# Design review: a nanobody against an ASCH domain protein

The starting design was a 115-residue nanobody (VHH) that met its target, an ASCH domain-containing protein from Bacillota, with all three CDRs and part of its framework.

Target sequence: MKLWDAPFNSIKNGSKTIEMRLNDEKRSTIKVNDVIVFTNISTGDKIKTKVDNLYKYKTFEELYNNHDKISIGYKIDETASFEDMYNYYSKEDIDKYGVVGIEVRVI

Starting design: QLQLVESGGGLVQAGGSMRLSCAASRNIQNLDMGWHRQAPGKQRELVAKILKRSRLYADSVKGRFTISRDNTKNTVYLQMNSLKVEDTAVYYCAAFEMKEDDVYWGQGTQVTVSS

A model of the two together, with the target as the first chain:
């Protein structure tokens, strides 16, 4: 899976443990104990992670309410808003697929 | 597929300005578009990114560079002002489609800032 530099580095250093995606056809096949390789889009650097848990919700608002902002990738001085996810996904797609929090750790 | 073609690079004196363009082969309004650069001996780094609702800049270029987009022309721009010698790099346009996990790169354009 591909990430921009900031979320990539947050997973690499262990502060971000939950990657957020649509629970679309691709993501619905992910299982606990699967290995996910993340790629930094800018640098091409890769990190190998293991899936520890999957958290499924109908909306990103529900996901944000159930996980702390650091674990989902915000810095301590940032304000977390589930509306930030509309930069990436439409309301129509969110309503169609639901969302998944993919809990990972570097291995 | 998506093709990206950069233009507008060249030689410029420090303190000068330059505008880069990235022409896309199809509609870009729903793509995560960005500019990256790679200086000699360094890793490629994000310079600026434009999303549907926001723009993001590297700290080193904040206040000097502006990313913009014209969806009717399928083109992304990087306006670079107050250029410094350390801005010398090959600049790459990139598009990311998060749902499909697809990344597309242009060929790059050289920007050289002389003192």
């Amino acid at each position: 899976m591909k990430l921009w530099d900031a979320p990539f580095n947050s997973i690499k250093n262990g502060s971000k443990t939950i990657e957020m995606r649509l629970n679309d056809e691709k993501r619905s096949t992910i299982k606990v104990n699967d290995v996910i390789v993340f790629t930094n889009i800018s640098t091409g650097d890769k990190i190998k992670t293991k899936v520890d848990n999957l958290y499924k919700y109908k909306t990103f608002e529900e996901l944000y309410n159930n996980h702390d902002k650091i674990s989902i990738g915000y810095k301590i001085d940032e304000t977390a808003s589930f509306e930030d996810m509309y930069n990436y996904y439409s309301k129509e797609d969110i309503d169609k697929y639901g969302v998944v929090g993919i809990e990972v750790r570097v291995i | 597929q998506l093709q990206l073609v950069e233009s507008g690079g060249g030689l410029v004196q420090a303190g000068g300005s330059m505008r880069l363009s990235c022409a896309a082969s199809r509609n870009i309004q729903n793509l995560d578009m960005g500019w990256h650069r790679q200086a000699p001996g360094k890793q490629r780094e994000l310079v600026a990114k434009i999303l549907k609702r926001s723009r993001l800049y590297a700290d080193s270029v904040k206040g000097r560079f502006t990313i913009s987009r014209d969806n009717t022309k399928n083109t992304v721009y990087l306006q670079m002002n107050s250029l410094k010698v350390e801005d010398t790099a090959v600049y790459y346009c990139a598009a990311f489609e998060m749902k499909e996990d697809d990344v597309y790169w242009g060929q790059g354009t050289q920007v050289t800032v002389s003192s």

Residues are numbered sequentially along each chain, without an antibody numbering scheme. Target Trp4, on a loop, lay among binder Asp32, His36, Lys49 and Phe96. CDR3 ran against target Met1, Lys2 and Ile41 and reached Arg21 and Tyr89. CDR2 rested on the target helix bearing Tyr86, Asn87 and Tyr88, while the framework met the stretch from target Ile41 to Asp45.

All structures and binding effects described here were computed, and none was measured. Each variant was made from the running best and compared with it.

## 1. Asp32Glu/Phe96Ile

Asp32Glu/Phe96Ile was predicted to bind more weakly than the starting design. In CDR1, Glu32 kept the hydrogen bond to target Trp4 but shifted its packing from that ring to Tyr88. In CDR3, the smaller Ile96 still touched target Trp4 and Ile41 but no longer Lys2, which also lost its salt bridge to binder Asp101. Either mutation could have been responsible.

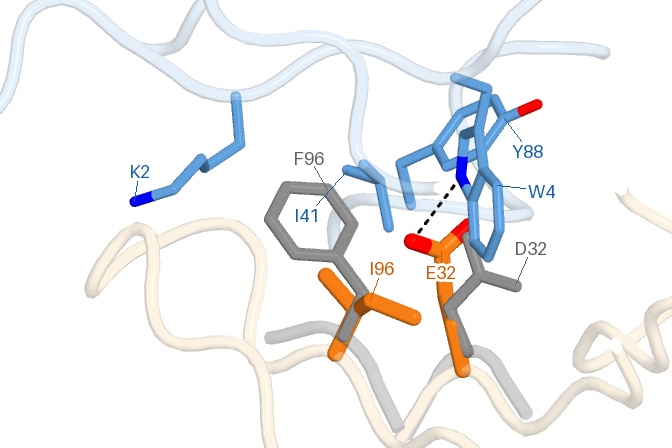
Asp32Glu/Phe96Ile, with old side chains in gray, new ones in orange, and target Lys2, Trp4, Ile41 and Tyr88 in blue. In every panel, a dashed line is a polar contact in that particular model; the discussion ignores those that don't recur across predictions.

## 2. Asp32Gln/Lys52Pro

With Asp32Gln/Lys52Pro the modelled interface improved, and this variant became the running best. Gln32 kept its hydrogen bond and packing with target Trp4 while also reaching Tyr88. In CDR2, Pro52 settled against target Asn87, which the lysine had only grazed. A neutral amide may suit these aromatic neighbours better than a carboxylate, and proline may steady the loop, but the effects were not separated.

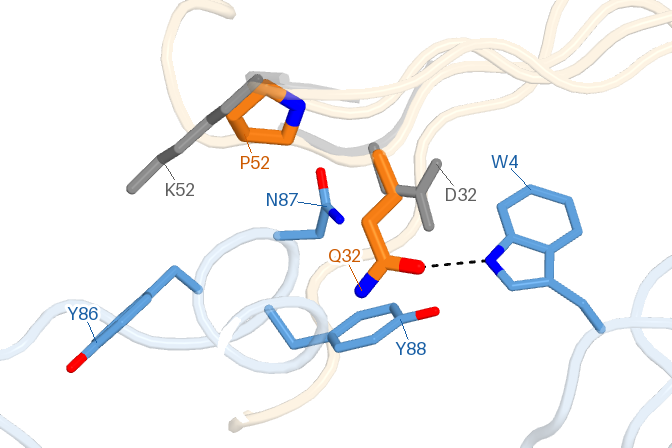
Asp32Gln/Lys52Pro beside target Trp4, Tyr86, Asn87 and Tyr88.

## 3. Arg53Trp

Arg53Trp left predicted affinity about the same and was not kept. The tryptophan gave up arginine's contact with target Tyr86 but preserved the packing and backbone hydrogen bond with Asn87. A main-chain bond can survive a change of side chain, which may explain the tolerance.

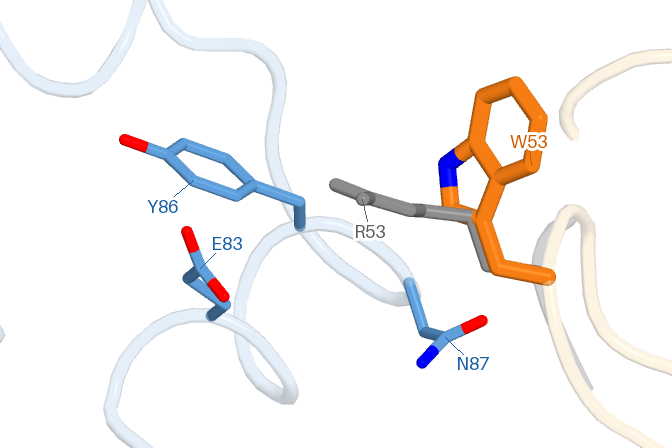
Arg53Trp near target Glu83, Tyr86 and Asn87.

## 4. Lys49Trp/Ser54Tyr

Predicted affinity was lower for the CDR2 pair Lys49Trp/Ser54Tyr. Trp49 lay against target Trp4 as lysine had, while Tyr54 lost serine's backbone hydrogen bond to target Asn87. Framework residues Gln43 and Arg44 also lost contacts with target Ser42, Thr43 and Asp45, suggesting that the added bulk shifted the nanobody.

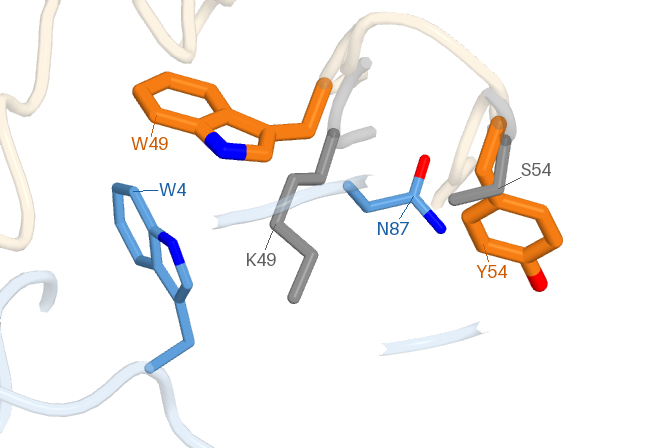
Lys49Trp/Ser54Tyr with target Trp4 and Asn87.

## 5. Ser54Val

Ser54Val made little difference to predicted affinity, so serine stayed. Valine only brushed target Asn87, and the backbone hydrogen bond to it disappeared. That bond, at the rim of the interface, apparently contributed little.

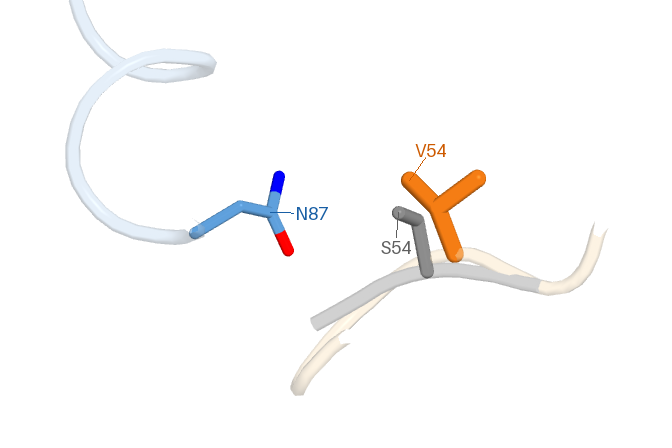
Ser54Val next to target Asn87.

## 6. Glu100Tyr

The CDR3 mutation Glu100Tyr was predicted to bind about as tightly as the running best and was not carried forward. Glutamate had bonded to target Lys26 through its backbone, whereas tyrosine hardly met that residue. Neither the bond nor the negative charge seemed essential.

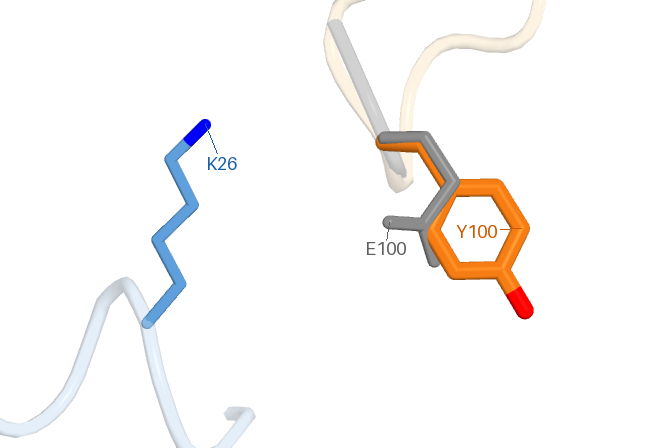
Glu100Tyr next to target Lys26.

## 7. Val103Leu

Predicted affinity was higher with Val103Leu, which joined the running best. This CDR3 residue touched target Lys2 and Ile41 both before and after, and binder Ser54 and Glu100 lost their backbone hydrogen bonds to the target. Leucine's longer reach may have filled the space between the target's isoleucine and the aliphatic stem of its lysine more snugly.

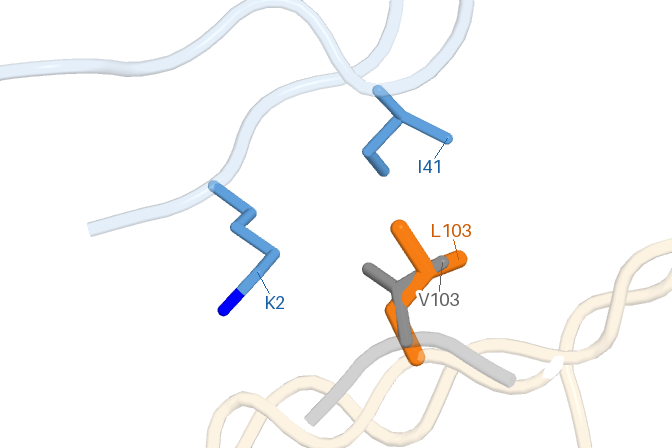
Val103Leu with target Lys2 and Ile41.

## 8. Asp101Ser

The modelled interface deteriorated with Asp101Ser. In CDR3, the aspartate had lain against target Met1 and Lys2, holding the latter through main-chain hydrogen bonding and a salt bridge. Serine retained only the bond from its own backbone, and binder His36 lost contact with target Trp4. A short, neutral side chain probably could not replace the carboxylate beside this lysine.

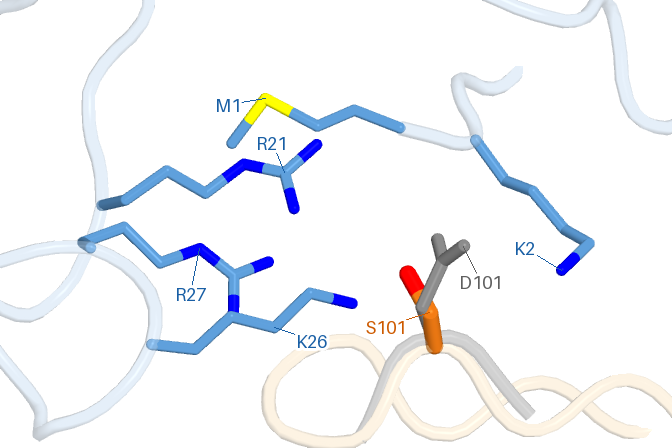
Asp101Ser among target Met1, Lys2, Arg21, Lys26 and Arg27.

## 9. Arg53Lys/Leu103Trp

Arg53Lys/Leu103Trp was predicted to bind far more weakly. Lys53 scarcely reached target Tyr86 and Asn87, giving up arginine's packing and backbone hydrogen bond. Trp103 stayed on target Lys2 but left Ile41, perhaps because an indole was too large for leucine's place. With both sites disturbed, the cost could not be assigned to one.

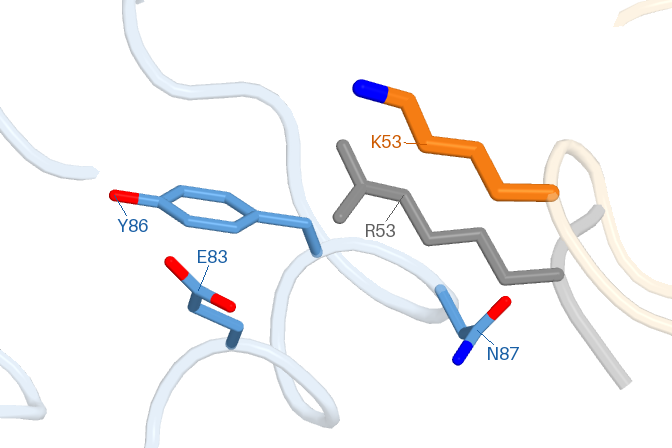
Arg53Lys near target Glu83, Tyr86 and Asn87.

## 10. Gln32Glu/Leu51Ile

Under Gln32Glu/Leu51Ile the modelled interface deteriorated sharply. The contacts did not explain it: Glu32 kept glutamine's interactions with target Trp4 and Tyr88, and Ile51 in CDR2 still touched target Asn87 and Tyr88. Burying a charge beside aromatic rings may have been costly, or isoleucine's branch near the backbone may have fitted poorly.

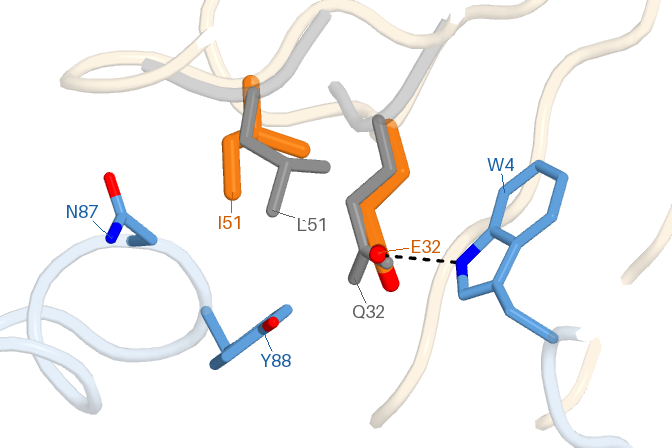
Gln32Glu/Leu51Ile beside target Trp4, Asn87 and Tyr88.

## 11. Ser54Val/Phe96Tyr

Ser54Val/Phe96Tyr gave lower predicted affinity. Binder position 54 remained marginal to target Asn87. Tyr96 gained a hydrogen bond to the backbone of target Lys2 but lost contact with Trp4, and binder Trp105 came away from target Ile41. Since Ser54Val alone had been neutral in an earlier background, the added hydroxyl at 96 was the likelier cause.

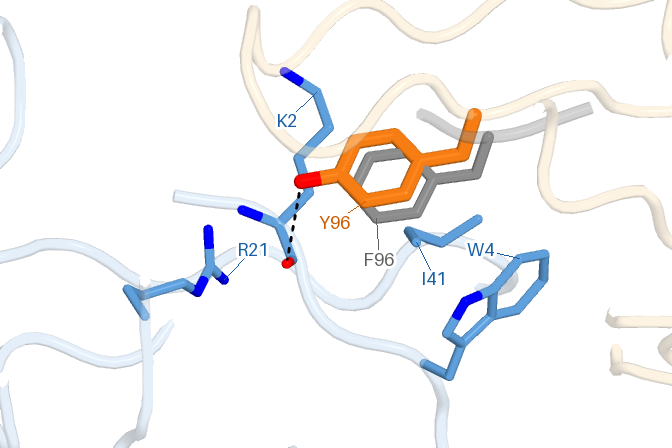
Phe96Tyr among target Lys2, Trp4, Arg21 and Ile41.

## 12. Arg53Val/Met98Leu

The variant carrying Arg53Val/Met98Leu was predicted to bind more weakly. Val53 still touched target Asn87 but lost the backbone bond to it and the contact with Tyr86. In CDR3, Leu98 kept target Tyr88 and Tyr89 but fell short of Arg21. Binder Pro52, Phe96 and Lys99 also shed contacts, so reduced reach at either site may have loosened its neighbours.

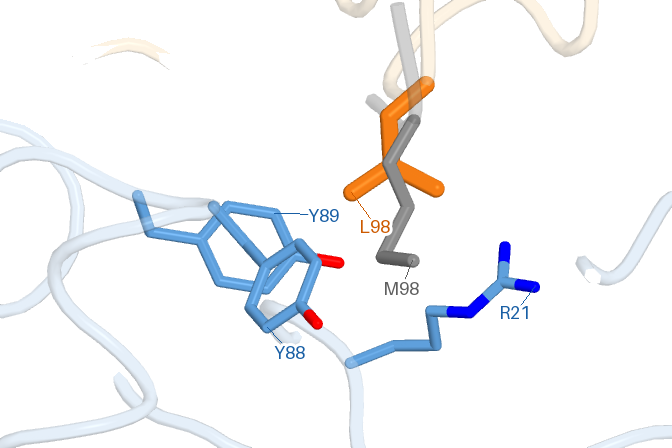
Met98Leu with target Arg21, Tyr88 and Tyr89.

## 13. Leu103Ile

Predicted affinity was lower after Leu103Ile. Both isomers touched target Lys2 and Ile41, so the contacts offered no explanation. Isoleucine, like the original valine, branches at the beta carbon, which suggests that the site preferred leucine's branch farther from the backbone.

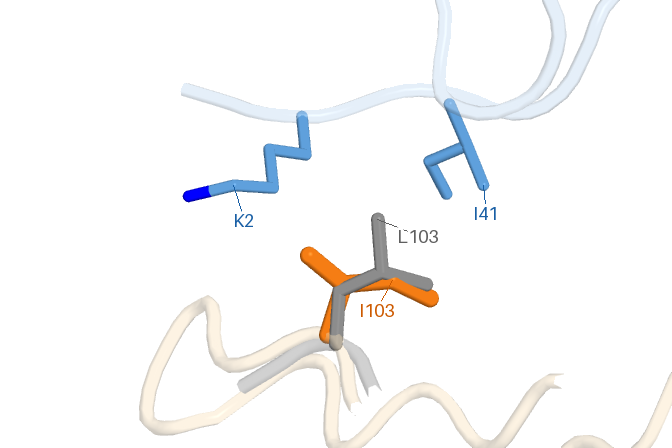
Leu103Ile with target Lys2 and Ile41.

## 14. Asp101Tyr/Leu103Tyr

With Asp101Tyr/Leu103Tyr, predicted affinity was far lower. The complex could not be modelled reliably, leaving the new contacts unknown. The mutations removed the carboxylate that had paired with target Lys2 and put bulky rings where smaller residues had met target Met1, Lys2 and Ile41, and either change could have been disruptive.

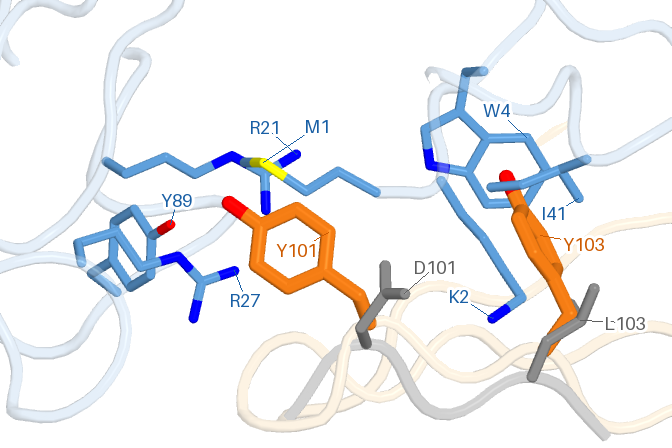
Asp101Tyr/Leu103Tyr laid onto the earlier design's pose, with target residues including Met1, Lys2, Trp4 and Ile41.

## 15. Leu103Tyr

Leu103Tyr alone was predicted to bind far more weakly. Like tryptophan at this position, tyrosine kept target Lys2 and lost Ile41. A new salt bridge between binder Asp101 and target Arg21 did not compensate. This mutation was therefore enough for a large penalty, plausibly because the ring could not fit against the target's isoleucine.

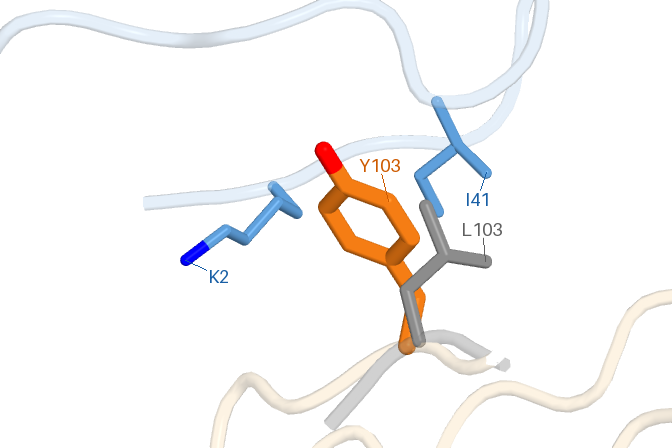
Leu103Tyr with target Lys2 and Ile41.

## 16. Lys49Leu/Met98Phe

Lys49Leu/Met98Phe was predicted to bind more tightly and became the running best. Both positions kept their target partners: Trp4 for Leu49, and Arg21, Tyr88 and Tyr89 for Phe98. Binder Gln32 gained a hydrogen bond to the backbone of target Asn87, while binder Gln43, Leu51 and Arg53 lost some contact. Leucine may have given the target's indole a better nonpolar neighbour, and a phenyl ring may have suited the tyrosines and arginine, but neither mutation was tested alone.

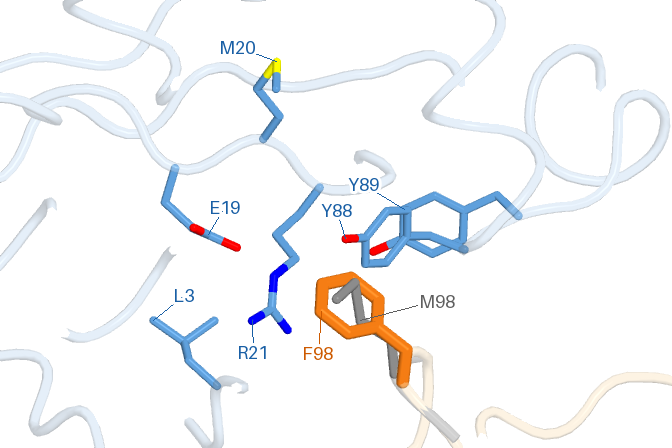
Met98Phe among target Glu19, Arg21, Tyr88, Tyr89 and their neighbours.

## 17. Gln32Thr/Phe98Lys

The modelled interface deteriorated with Gln32Thr/Phe98Lys. The shorter Thr32 still touched target Trp4 but lost the Tyr88 contact and the hydrogen bonds to Trp4 and Asn87. Lys98 kept phenylalanine's partners and formed a salt bridge with target Glu19, yet brought its positive charge close to target Arg21. That repulsion, the lost bonds or both may have outweighed the new pairing.

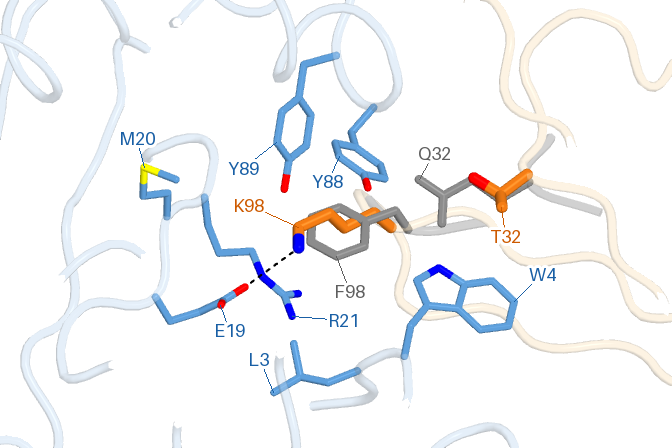
Gln32Thr/Phe98Lys among target Trp4, Glu19, Arg21, Tyr88, Tyr89 and their neighbours.

## 18. Asp101Gln

Asp101Gln gave lower predicted affinity. Glutamine still lay against target Lys2 and bonded to its backbone, but the salt bridge, the bond from the binder's own backbone and the contact with target Met1 were gone. Together with the serine variant, this pointed to a preference for a short, negatively charged side chain.

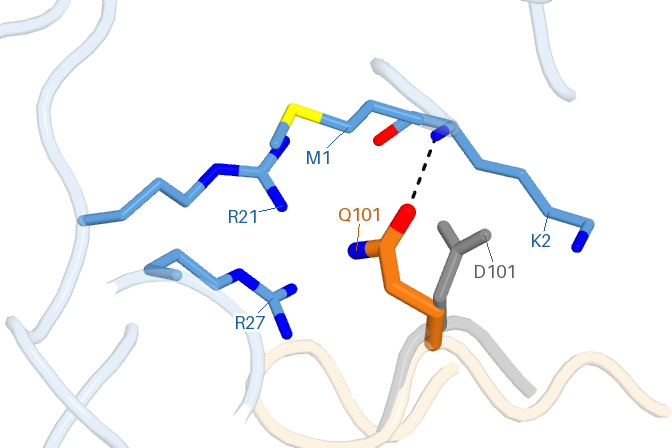
Asp101Gln among target Met1, Lys2, Arg21 and Arg27.

## 19. Leu49Lys/Pro52Lys

Leu49Lys/Pro52Lys, which restored the starting lysines, was predicted to bind far more weakly. Lys49 still touched target Trp4, and Lys52 kept target Asn87 while adding a backbone hydrogen bond to it. Binder Gln32 lost its bond to that residue, and binder Leu46 left target Asp5. These modest changes hardly explained so large a drop, which may have reflected buried charge or a more flexible CDR2.

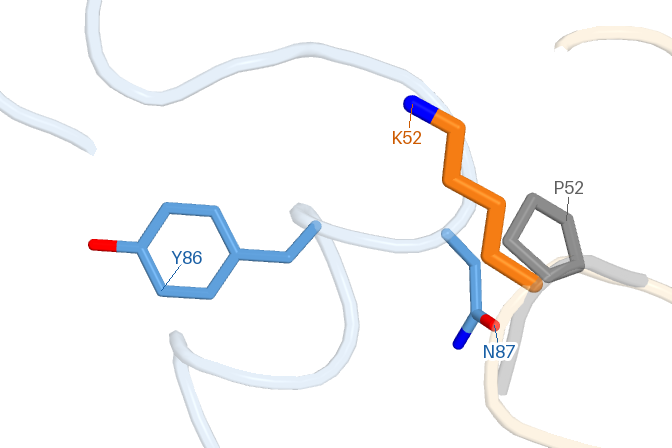
Pro52Lys near target Tyr86 and Asn87.

## The best design and what the target wants

The best design overall was variant 16, which differed from the start by Asp32Gln/Lys49Leu/Lys52Pro/Met98Phe/Val103Leu. Its predicted affinity was far higher than the starting design's, and its interface was modelled with confidence.

Final design: QLQLVESGGGLVQAGGSMRLSCAASRNIQNLQMGWHRQAPGKQRELVALILPRSRLYADSVKGRFTISRDNTKNTVYLQMNSLKVEDTAVYYCAAFEFKEDDLYWGQGTQVTVSS

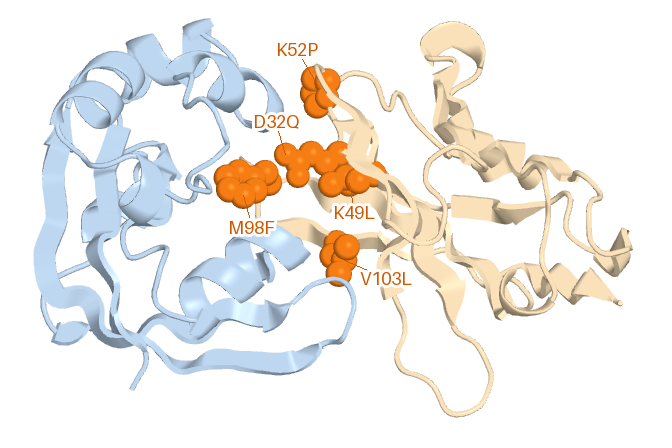
The whole final complex, with the target in pale blue, the binder in pale orange and side chains that differ from the start as orange spheres.

The clearest preferences lay around target Lys2 and Ile41, where single mutations isolated the effects. The predictions favored aspartate at binder position 101 for its salt bridge and hydrogen bonding, and leucine at 103 over valine, isoleucine and especially tyrosine. Paired mutations also supported keeping binder Phe96, which spanned target Lys2, Trp4 and Ile41.

Around target Trp4 and from Asn87 to Tyr89, the predictions favored uncharged binder residues: a hydrogen-bonding glutamine at 32, leucine at 49 and 51, proline at 52 and phenylalanine at 98. These preferences all came from paired mutations, so their individual shares remain uncertain. Binder positions 53, 54 and 100 each tolerated a substitution without predicted gain.

On this evidence, the changes to avoid in the binder are large aromatics at 103, loss of the carboxylate at 101 and, more tentatively, charges at 32, 49, 52 or 98. An added hydrogen bond or salt bridge was a poor guide to predicted affinity when it came at the expense of existing packing.